# A minibinder against phosphoglycerate mutase

The target is a phosphoglycerate mutase protein from Alphaproteobacteria.

Target sequence: MIYLLRHGETVWNTLGRFQGQKDSPLTTQGIEQADFVAEVLHCELAGDLRSFEMQVSPLGRTRETACRVQRLLPLVSTEDARLMEVTVGSWDGMTKFEIEAEYPGALQGSDIFNWYFKSPDGESFEDACDRAKAWLTRVQRPTVAISHGLFGRIMRGVYAGLSKREMLELPVPQDGLYRLHEGEISYIDG

Starting binder: RRRFRYYFVSPDGRRFEIRDQRDFFRLMDALGEDYLFDISVNFHDRGMSVAEFDALLDAYRASR

This is the structural model for those sequences.
Amino acid sequence: MIYLLRHGETVWNTLGRFQGQKDSPLTTQGIEQADFVAEVLHCELAGDLRSFEMQVSPLGRTRETACRVQRLLPLVSTEDARLMEVTVGSWDGMTKFEIEAEYPGALQGSDIFNWYFKSPDGESFEDACDRAKAWLTRVQRPTVAISHGLFGRIMRGVYAGLSKREMLELPVPQDGLYRLHEGEISYIDG
Amino acid sequence: RRRFRYYFVSPDGRRFEIRDQRDFFRLMDALGEDYLFDISVNFHDRGMSVAEFDALLDAYRASR
């Protein structure tokens, strides 16, 4: 059983910057989101807390979110680089407008689902899927995982056997969590 | 506190915070549909589903 969380809102989220493997701090709302999701998770785990561990992406925003969760849920926690956001390479931290200005034509023919993978030095879709599979096969006990938006879609899609298009269309809310259990995915928001 | 909260920053630096459908209508009235693709990408990255965005857009177009 896996509970998958996205980090709370960050400053760069409010600026339209795709963070990739760079970082910005949680906003006040991001902290509130993390605290709320911790409460939802607490209710989910109430009678079973000691069977769970927490695994956290090592990026600052996911560490900050994990700190908020641990204030309510004192889980044994480790970091795992396999949970990091997809990097878009040299485009990490840029807005789409900045990418278009710096790299004219690079986003031509892209759509809202595939533009992330147009970067010439970013992580491929296939490598991101492989990373998700590698992490999923290593889960040996009930786990709370704190990860990111785009990688969270890929993780859920790999778990459920979705096509590339189906997984990239998945929502990535910051005010709830996903339960992955026995081949099924449920959204839980309290 | 769960909130419907999204953001858009136009290329000329105008900042929009979208907390409800009314704010979305103001964004669309201010910018027209020239940035619709970029708005949809930003909202999707912030966690809005395709279906939710399409519903907002449909509501806007129906109200005009």
């Amino acid at each position: 059983m896996i509970y998958l969380l996205r980090h709370g809102e960050t400053v760069w989220n409010t600026l339209g910057r795709f963070q990739g493997q760079k970082d910005s701090p949680l906003t006040t709302q991001g902290i509130e989101q993390a605290d709320f999701v911790a409460e939802v998770l607490h209710c989910e785990l109430a009678g079973d807390l000691r069977s769970f561990e927490m695994q956290v992406s090592p990026l600052g925003r996911t560490r900050e979110t994990a700190c908020r969760v641990q204030r309510l849920l004192p889980l044994v926690s480790t970091e795992d680089a396999r949970l990091m956001e997809v990097t878009v390479g040299s485009w990490d931290g840029m807005t789409k407008f900045e990418i278009e200005a710096e790299y004219p034509g690079a986003l031509q023919g892209s759509d809202i689902f595939n533009w992330y993978f147009k970067s010439p030095d970013g992580e491929s879709f296939e490598d991101a899927c492989d990373r998700a599979k590698a992490w999923l096969t290593r889960v040996q006990r009930p786990t709370v995982a704190i990860s990111h938006g785009l990688f969270g879609r890929i993780m859920r899609g790999v778990y459920a056997g979705l096509s590339k298009r189906e997984m990239l269309e998945l929502p990535v809310p910051q005010d709830g969590l996903y339960r992955l259990h026995e081949g099924e995915i449920s959204y839980i928001d309290g | 506190r769960r909130r419907f909260r999204y953001y858009f920053v136009s290329p000329d630096g105008r900042r929009f915070e979208i907390r409800d459908q009314r704010d979305f209508f103001r964004l669309m009235d201010a910018l027209g549909e020239d940035y619709l693709f970029d708005i949809s990408v930003n909202f999707h990255d912030r966690g809005m589903s395709v279906a939710e965005f399409d519903a907002l857009l449909d509501a806007y177009r129906a109200s005009r």

All structures and binding effects here are model predictions, and experiments might show something different.

## The loop beside Phe97 and the third helix

Once Pro11Arg is made, the binder is predicted to grip the target more tightly than the starting design does. In this binder loop, both proline and arginine rest against the target's Phe97. Arginine also brings a positive charge near the target's Glu100, a plausible advantage, although no salt bridge appears in this model. Elsewhere, binder Ser40 and Val50 gain contact with target Ile112 and Glu169, respectively. This variant becomes the reference, the best design so far, on which further mutations are made.

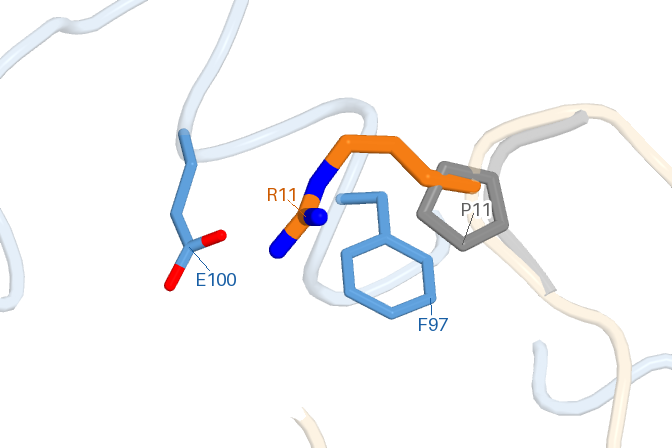
Pro11Arg beside Phe97 and Glu100, with the old side chain in gray, the new one in orange and target residues in blue. In every panel, a dashed line is a polar contact in that particular model; the text goes by what most predictions agree on, which may be fewer bonds.

For Leu57Val, the prediction is no real difference. Neither side chain makes lasting contact with the target from this site in the binder's third helix, so shortening it probably leaves the interface undisturbed. The reference keeps Leu57.

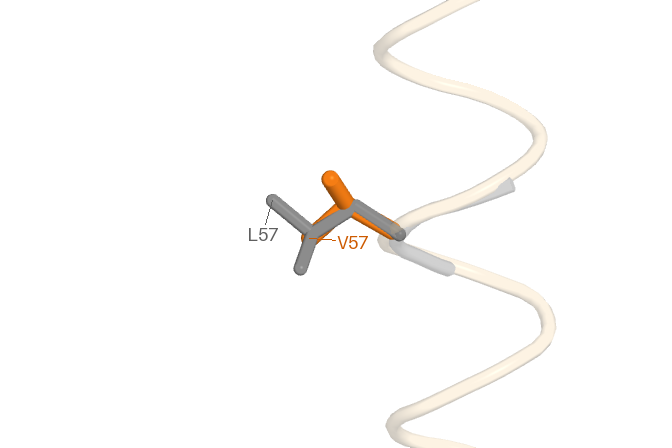
Leu57Val, with no target residue near enough to draw.

## The first strand and the helical contacts

The computed effect of Arg5Asn/Asp38Ile on binding is strongly detrimental. In the reference, Arg5 of the binder's first strand hydrogen-bonds to the target's Gln29. Asp38, in the second helix, forms a salt bridge with target Lys96 and lies against Phe97, near the like charge of Glu100. Asparagine has less reach than arginine, and isoleucine can form no side-chain polar bonds. The variant cannot be placed reliably on the target, and either mutation could be responsible. Neither is kept.

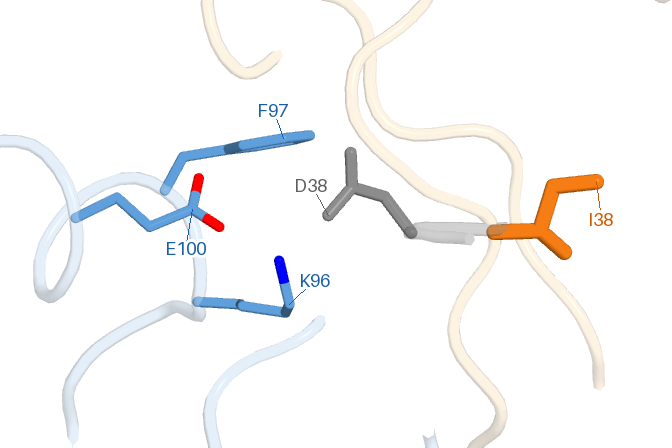
Asp38Ile near target Lys96, Phe97 and Glu100, with the variant superimposed on the earlier design's pose.

With Ser49Tyr/Val50Trp, the binder is expected to hold the target far more loosely than the reference does. Binder Ser49, in a loop, only grazes the target's Pro171, while Val50, in the third helix, sits against target Phe113 and Glu169. The aromatic replacements may crowd a site suited to small residues, but no dependable binding arrangement emerges and their effects cannot be separated. Both are dropped.

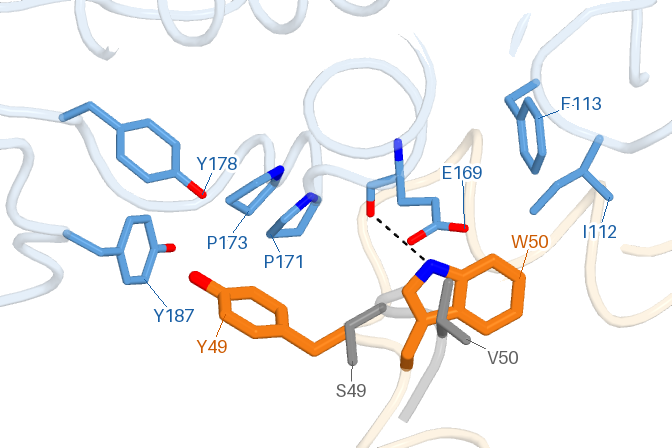
Ser49Tyr/Val50Trp among target residues including Ile112, Phe113, Glu169 and Pro171.

Phe8Arg is predicted to be much worse. From the first strand, the binder's Phe8 meets the target's Phe97, ring against ring. A flexible, charged side chain probably makes a poor substitute in this nonpolar contact, and the variant's position on the target becomes uncertain. Phe8 stays.

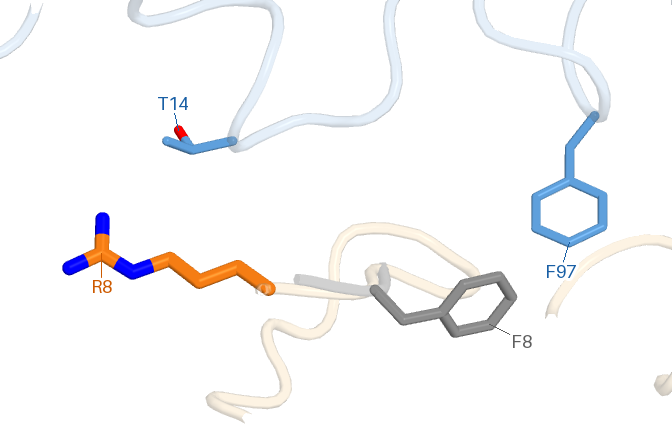
Phe8Arg near target Thr14 and Phe97, with the variant overlaid on the earlier design's pose.

The modelled effect of Val9Trp is highly unfavorable. Binder Val9 is compact, well suited to a strand, and nestles against the target's Leu15. Tryptophan is also hydrophobic but may be too bulky here, and the model finds no convincing placement for the variant. The reference is unchanged.

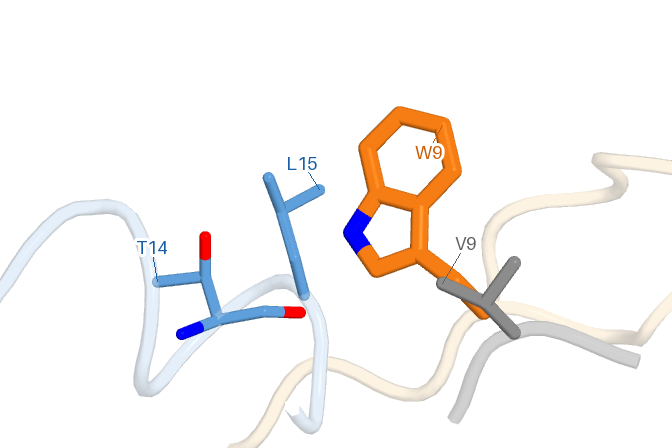
Val9Trp beside target Thr14 and Leu15.

## Charged and polar sites

Once Arg11Glu is made, the predicted grip is looser than that of the reference. The binder's glutamate still lies against target Phe97, but its negative charge may be repelled by Glu100, which would fit the earlier gain from arginine. Binder Arg5 and Tyr7 also lose their hydrogen bonds to target Gln29 and Glu9, respectively, and binder Ser40 leaves Ile112. Arg11 is retained.

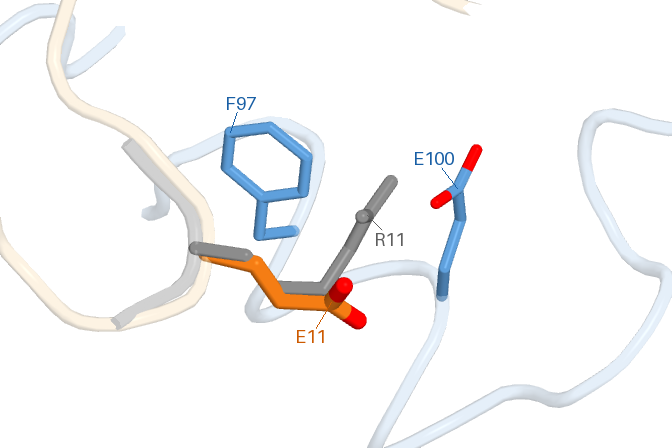
Arg11Glu beside target Phe97 and Glu100.

For Arg46Asn, the prediction is better binding. Arg46, in the binder's second helix, forms a salt bridge with target Glu9, hydrogen-bonds to Gln174 and leans on Asn13. Asparagine only brushes the target's Arg6, Asn13 and Gln174, and the binder's Ser40 contact is lost, so the contacts do not explain the gain. One possibility is that a short, neutral side chain sits more comfortably near the positive Arg6. This variant becomes the reference.

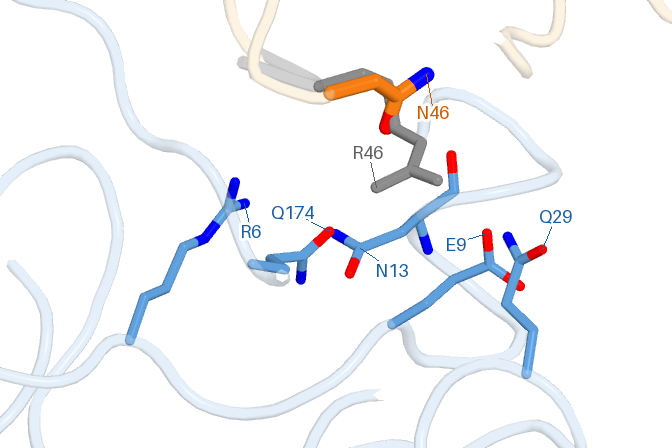
Arg46Asn among target Arg6, Glu9, Asn13, Gln29 and Gln174.

The computed effect of His44Ser is severely detrimental. In the same binder helix, His44 lays its ring against the target's Ile112. Serine gives up that contact and instead hydrogen-bonds to target Arg153 through both backbone and side chain, while binder Tyr7 loses contact with target Glu9. The new bonds apparently cannot make up for the missing ring, and His44 stays.

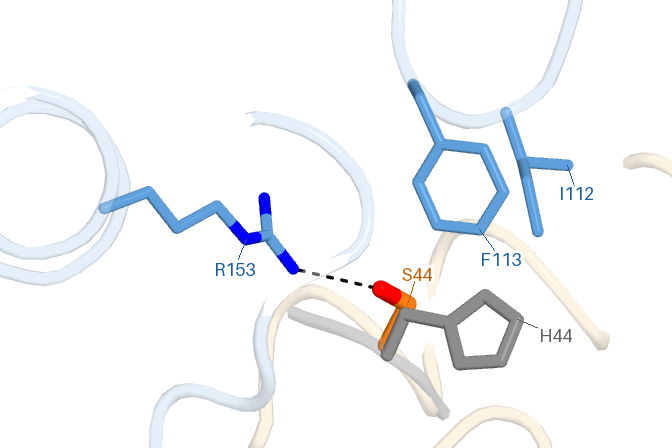
His44Ser near target Ile112, Phe113 and Arg153.

## The surfaces around Leu15 and Ile112

When Val9Trp is made in the reference that now carries Asn46, the binder is again expected to grip far more loosely. This time tryptophan is seen against target Leu15, as valine is, and binder Ser40 regains contact with target Ile112. These contacts do not account for the loss, though both tests are consistent with a site that prefers a compact side chain. Val9 remains.

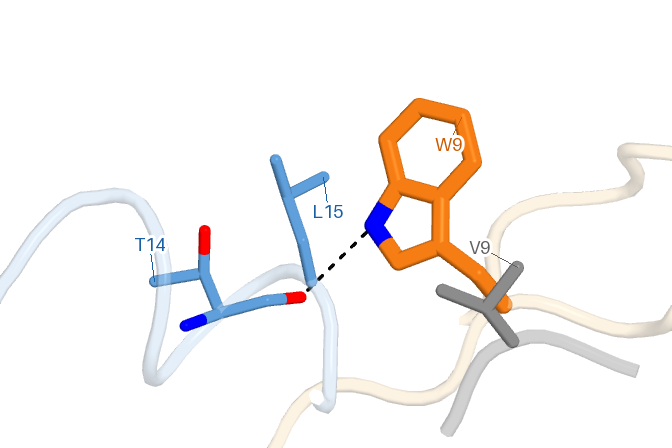
Val9Trp in the newer reference, beside target Thr14 and Leu15.

Tyr7Phe/Val41Leu is predicted to bind better. In the binder's first strand, Phe7 keeps the tyrosine's contact with target Thr14 but not with Glu9. In the second helix, Leu41 keeps the valine's contacts with target Ile112 and Trp115 but not with Lys96. Leucine may fill this hydrophobic patch more fully, and the tyrosine hydroxyl may be dispensable, but neither mutation can be credited alone. Both enter the reference.

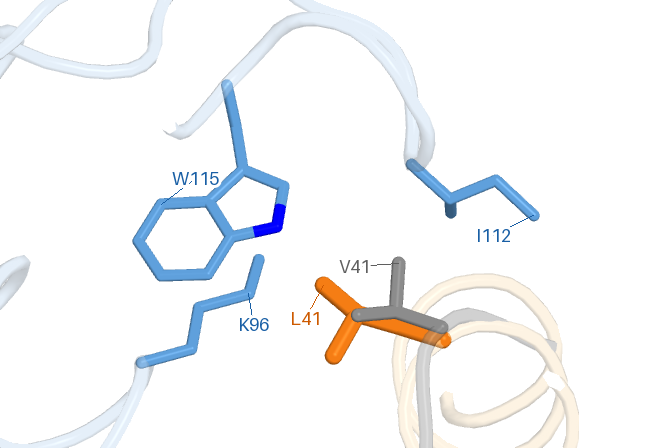
Val41Leu beside target Lys96, Ile112 and Trp115.

## The second strand and first helix

The modelled effect of Arg15Tyr is unfavorable. Arg15, in the binder's second strand, just reaches the target's Leu15, and tyrosine makes only glancing contact with Leu15 and Thr14. Binder Leu41 regains contact with target Lys96. Nothing in these small changes explains the decline, and the reference keeps Arg15.

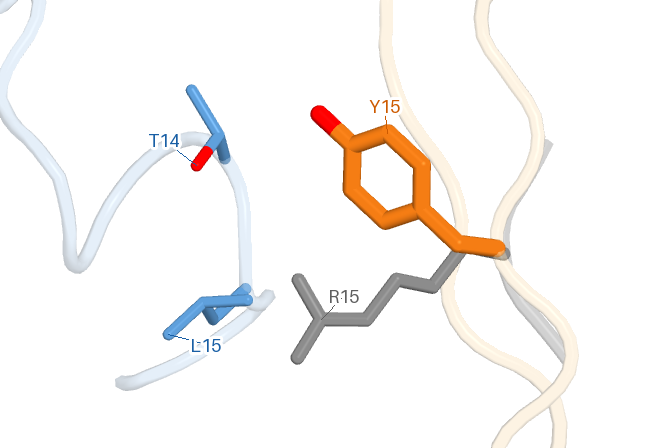
Arg15Tyr near target Thr14 and Leu15.

With Arg26Ala, the binder is expected to hold the target about as tightly as the reference does. Neither residue engages the target persistently from this position in the binder's first helix, which probably explains the tolerance. Binder Leu41 again meets target Lys96, without evident benefit. The mutation is not carried forward.

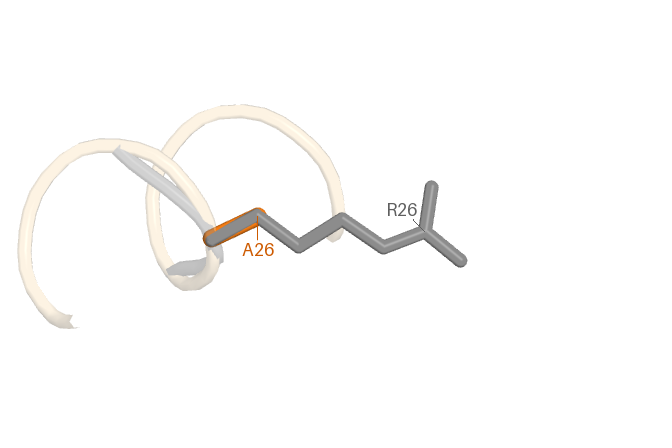
Arg26Ala, with no target residue within drawing distance.

## The Lys96–Glu100 helix and the Arg153 site

For Asp38Tyr, the prediction is better binding. Binder Asp38 pairs with the target's Lys96, but also holds a negative charge close to Glu100. Tyrosine surrenders the salt bridge, lies across Lys96, Phe97 and Glu100, and hydrogen-bonds to Glu100. Replacing a likely repulsion with a hydrogen bond and a broad ring surface appears to be a good trade.

Other contacts shift too. Binder Arg5 exchanges its hydrogen bond to target Gln29 for a salt bridge with Glu9, which binder Phe7 now also touches. Binder Phe37 moves from target Lys96 to Leu107, and binder Arg2 leaves target Asp175. This variant becomes the reference.

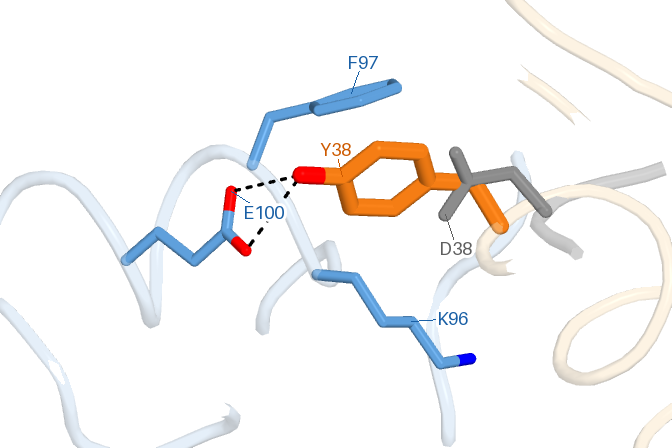
Asp38Tyr against target Lys96, Phe97 and Glu100.

The computed effect of His44Tyr is strongly detrimental. In the current reference, binder His44 fits against target Ile112, Tyr116 and Arg153 and hydrogen-bonds to Tyr116 and the backbone of Leu168. Tyrosine preserves only the Ile112 contact and a bond from its own backbone to Arg153. Binder Phe37 also loses target Leu107, and binder Asn42 its hydrogen bond to Lys96. Together with the serine variant, this suggests that the site needs both histidine's modest ring size and its hydrogen-bonding nitrogens. His44 is retained.

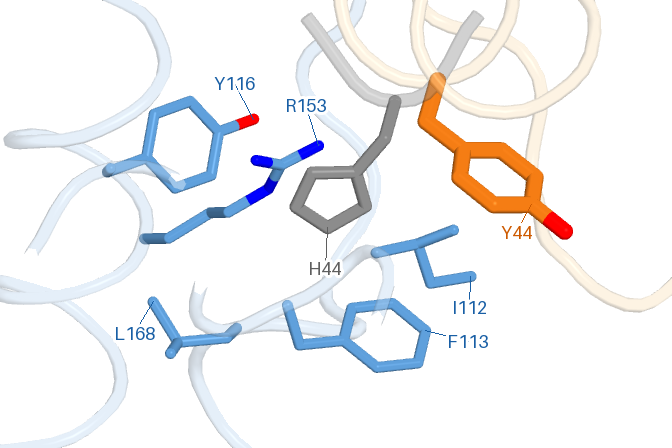
His44Tyr among target Ile112, Phe113, Tyr116, Arg153 and Leu168.

Once Arg11Ile is made, the predicted grip is far looser than that of the reference. Binder Arg11 now both rests on target Phe97 and forms a salt bridge with Glu100. Isoleucine makes neither contact and merely skims target Thr14, with the binder docked differently. Since proline, glutamate and isoleucine all fare worse than arginine, a long, positive side chain seems to suit this loop position. The mutation is discarded.

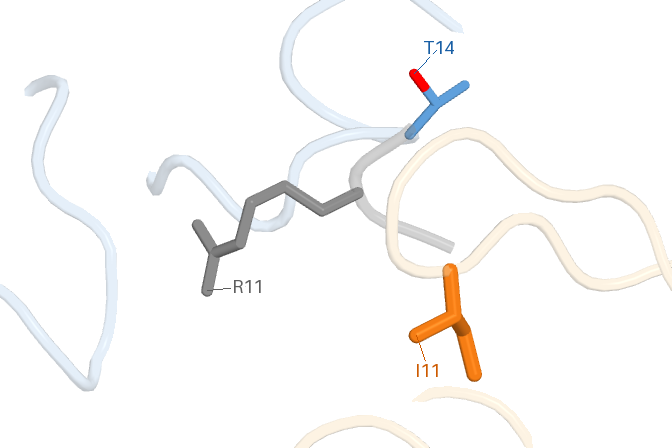
Arg11Ile near target Thr14, with the old binder superimposed on the new pose.

## The interface as a whole

The best design carries Tyr7Phe/Pro11Arg/Asp38Tyr/Val41Leu/Arg46Asn. It is predicted to bind far better than the starting design, and its interface is modelled with confidence.

Final binder: RRRFRYFFVSRDGRRFEIRDQRDFFRLMDALGEDYLFYISLNFHDNGMSVAEFDALLDAYRASR

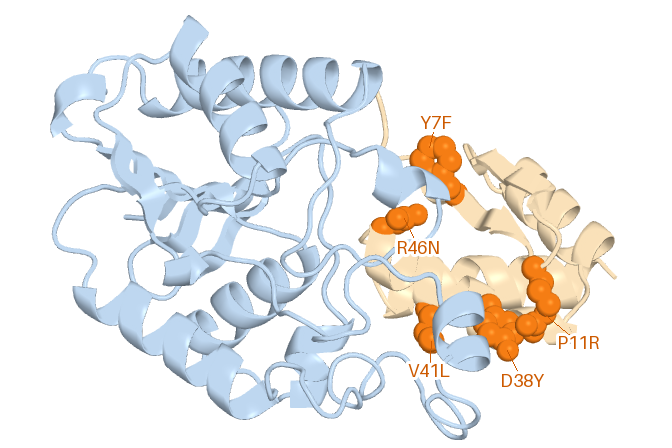
The whole final complex, with the target in pale blue, the binder in pale orange and side chains that differ from the start as orange spheres.

The predictions favor a binder that surrounds the target's Phe97 with aromatic residues at positions 8, 35 and 38, and answers Glu100 with arginine at 11 and a tyrosine hydroxyl at 38. They favor histidine at 44, between target Ile112, Tyr116 and Arg153, compact valine at 9 against Leu15, and short, neutral asparagine at 46 near Arg6. Phenylalanine at 7, against target Thr14, and leucine at 41, on the Ile112–Trp115 patch, are supported as a pair.

The models disfavor acidic side chains near target Glu100, isoleucine at binder position 11, arginine at 8, tryptophan at 9, tyrosine at 15, serine or tyrosine at 44, and large aromatics at 49 and 50 together. Binder positions 26 and 57 lie outside the interface and tolerate the smaller residues tried there.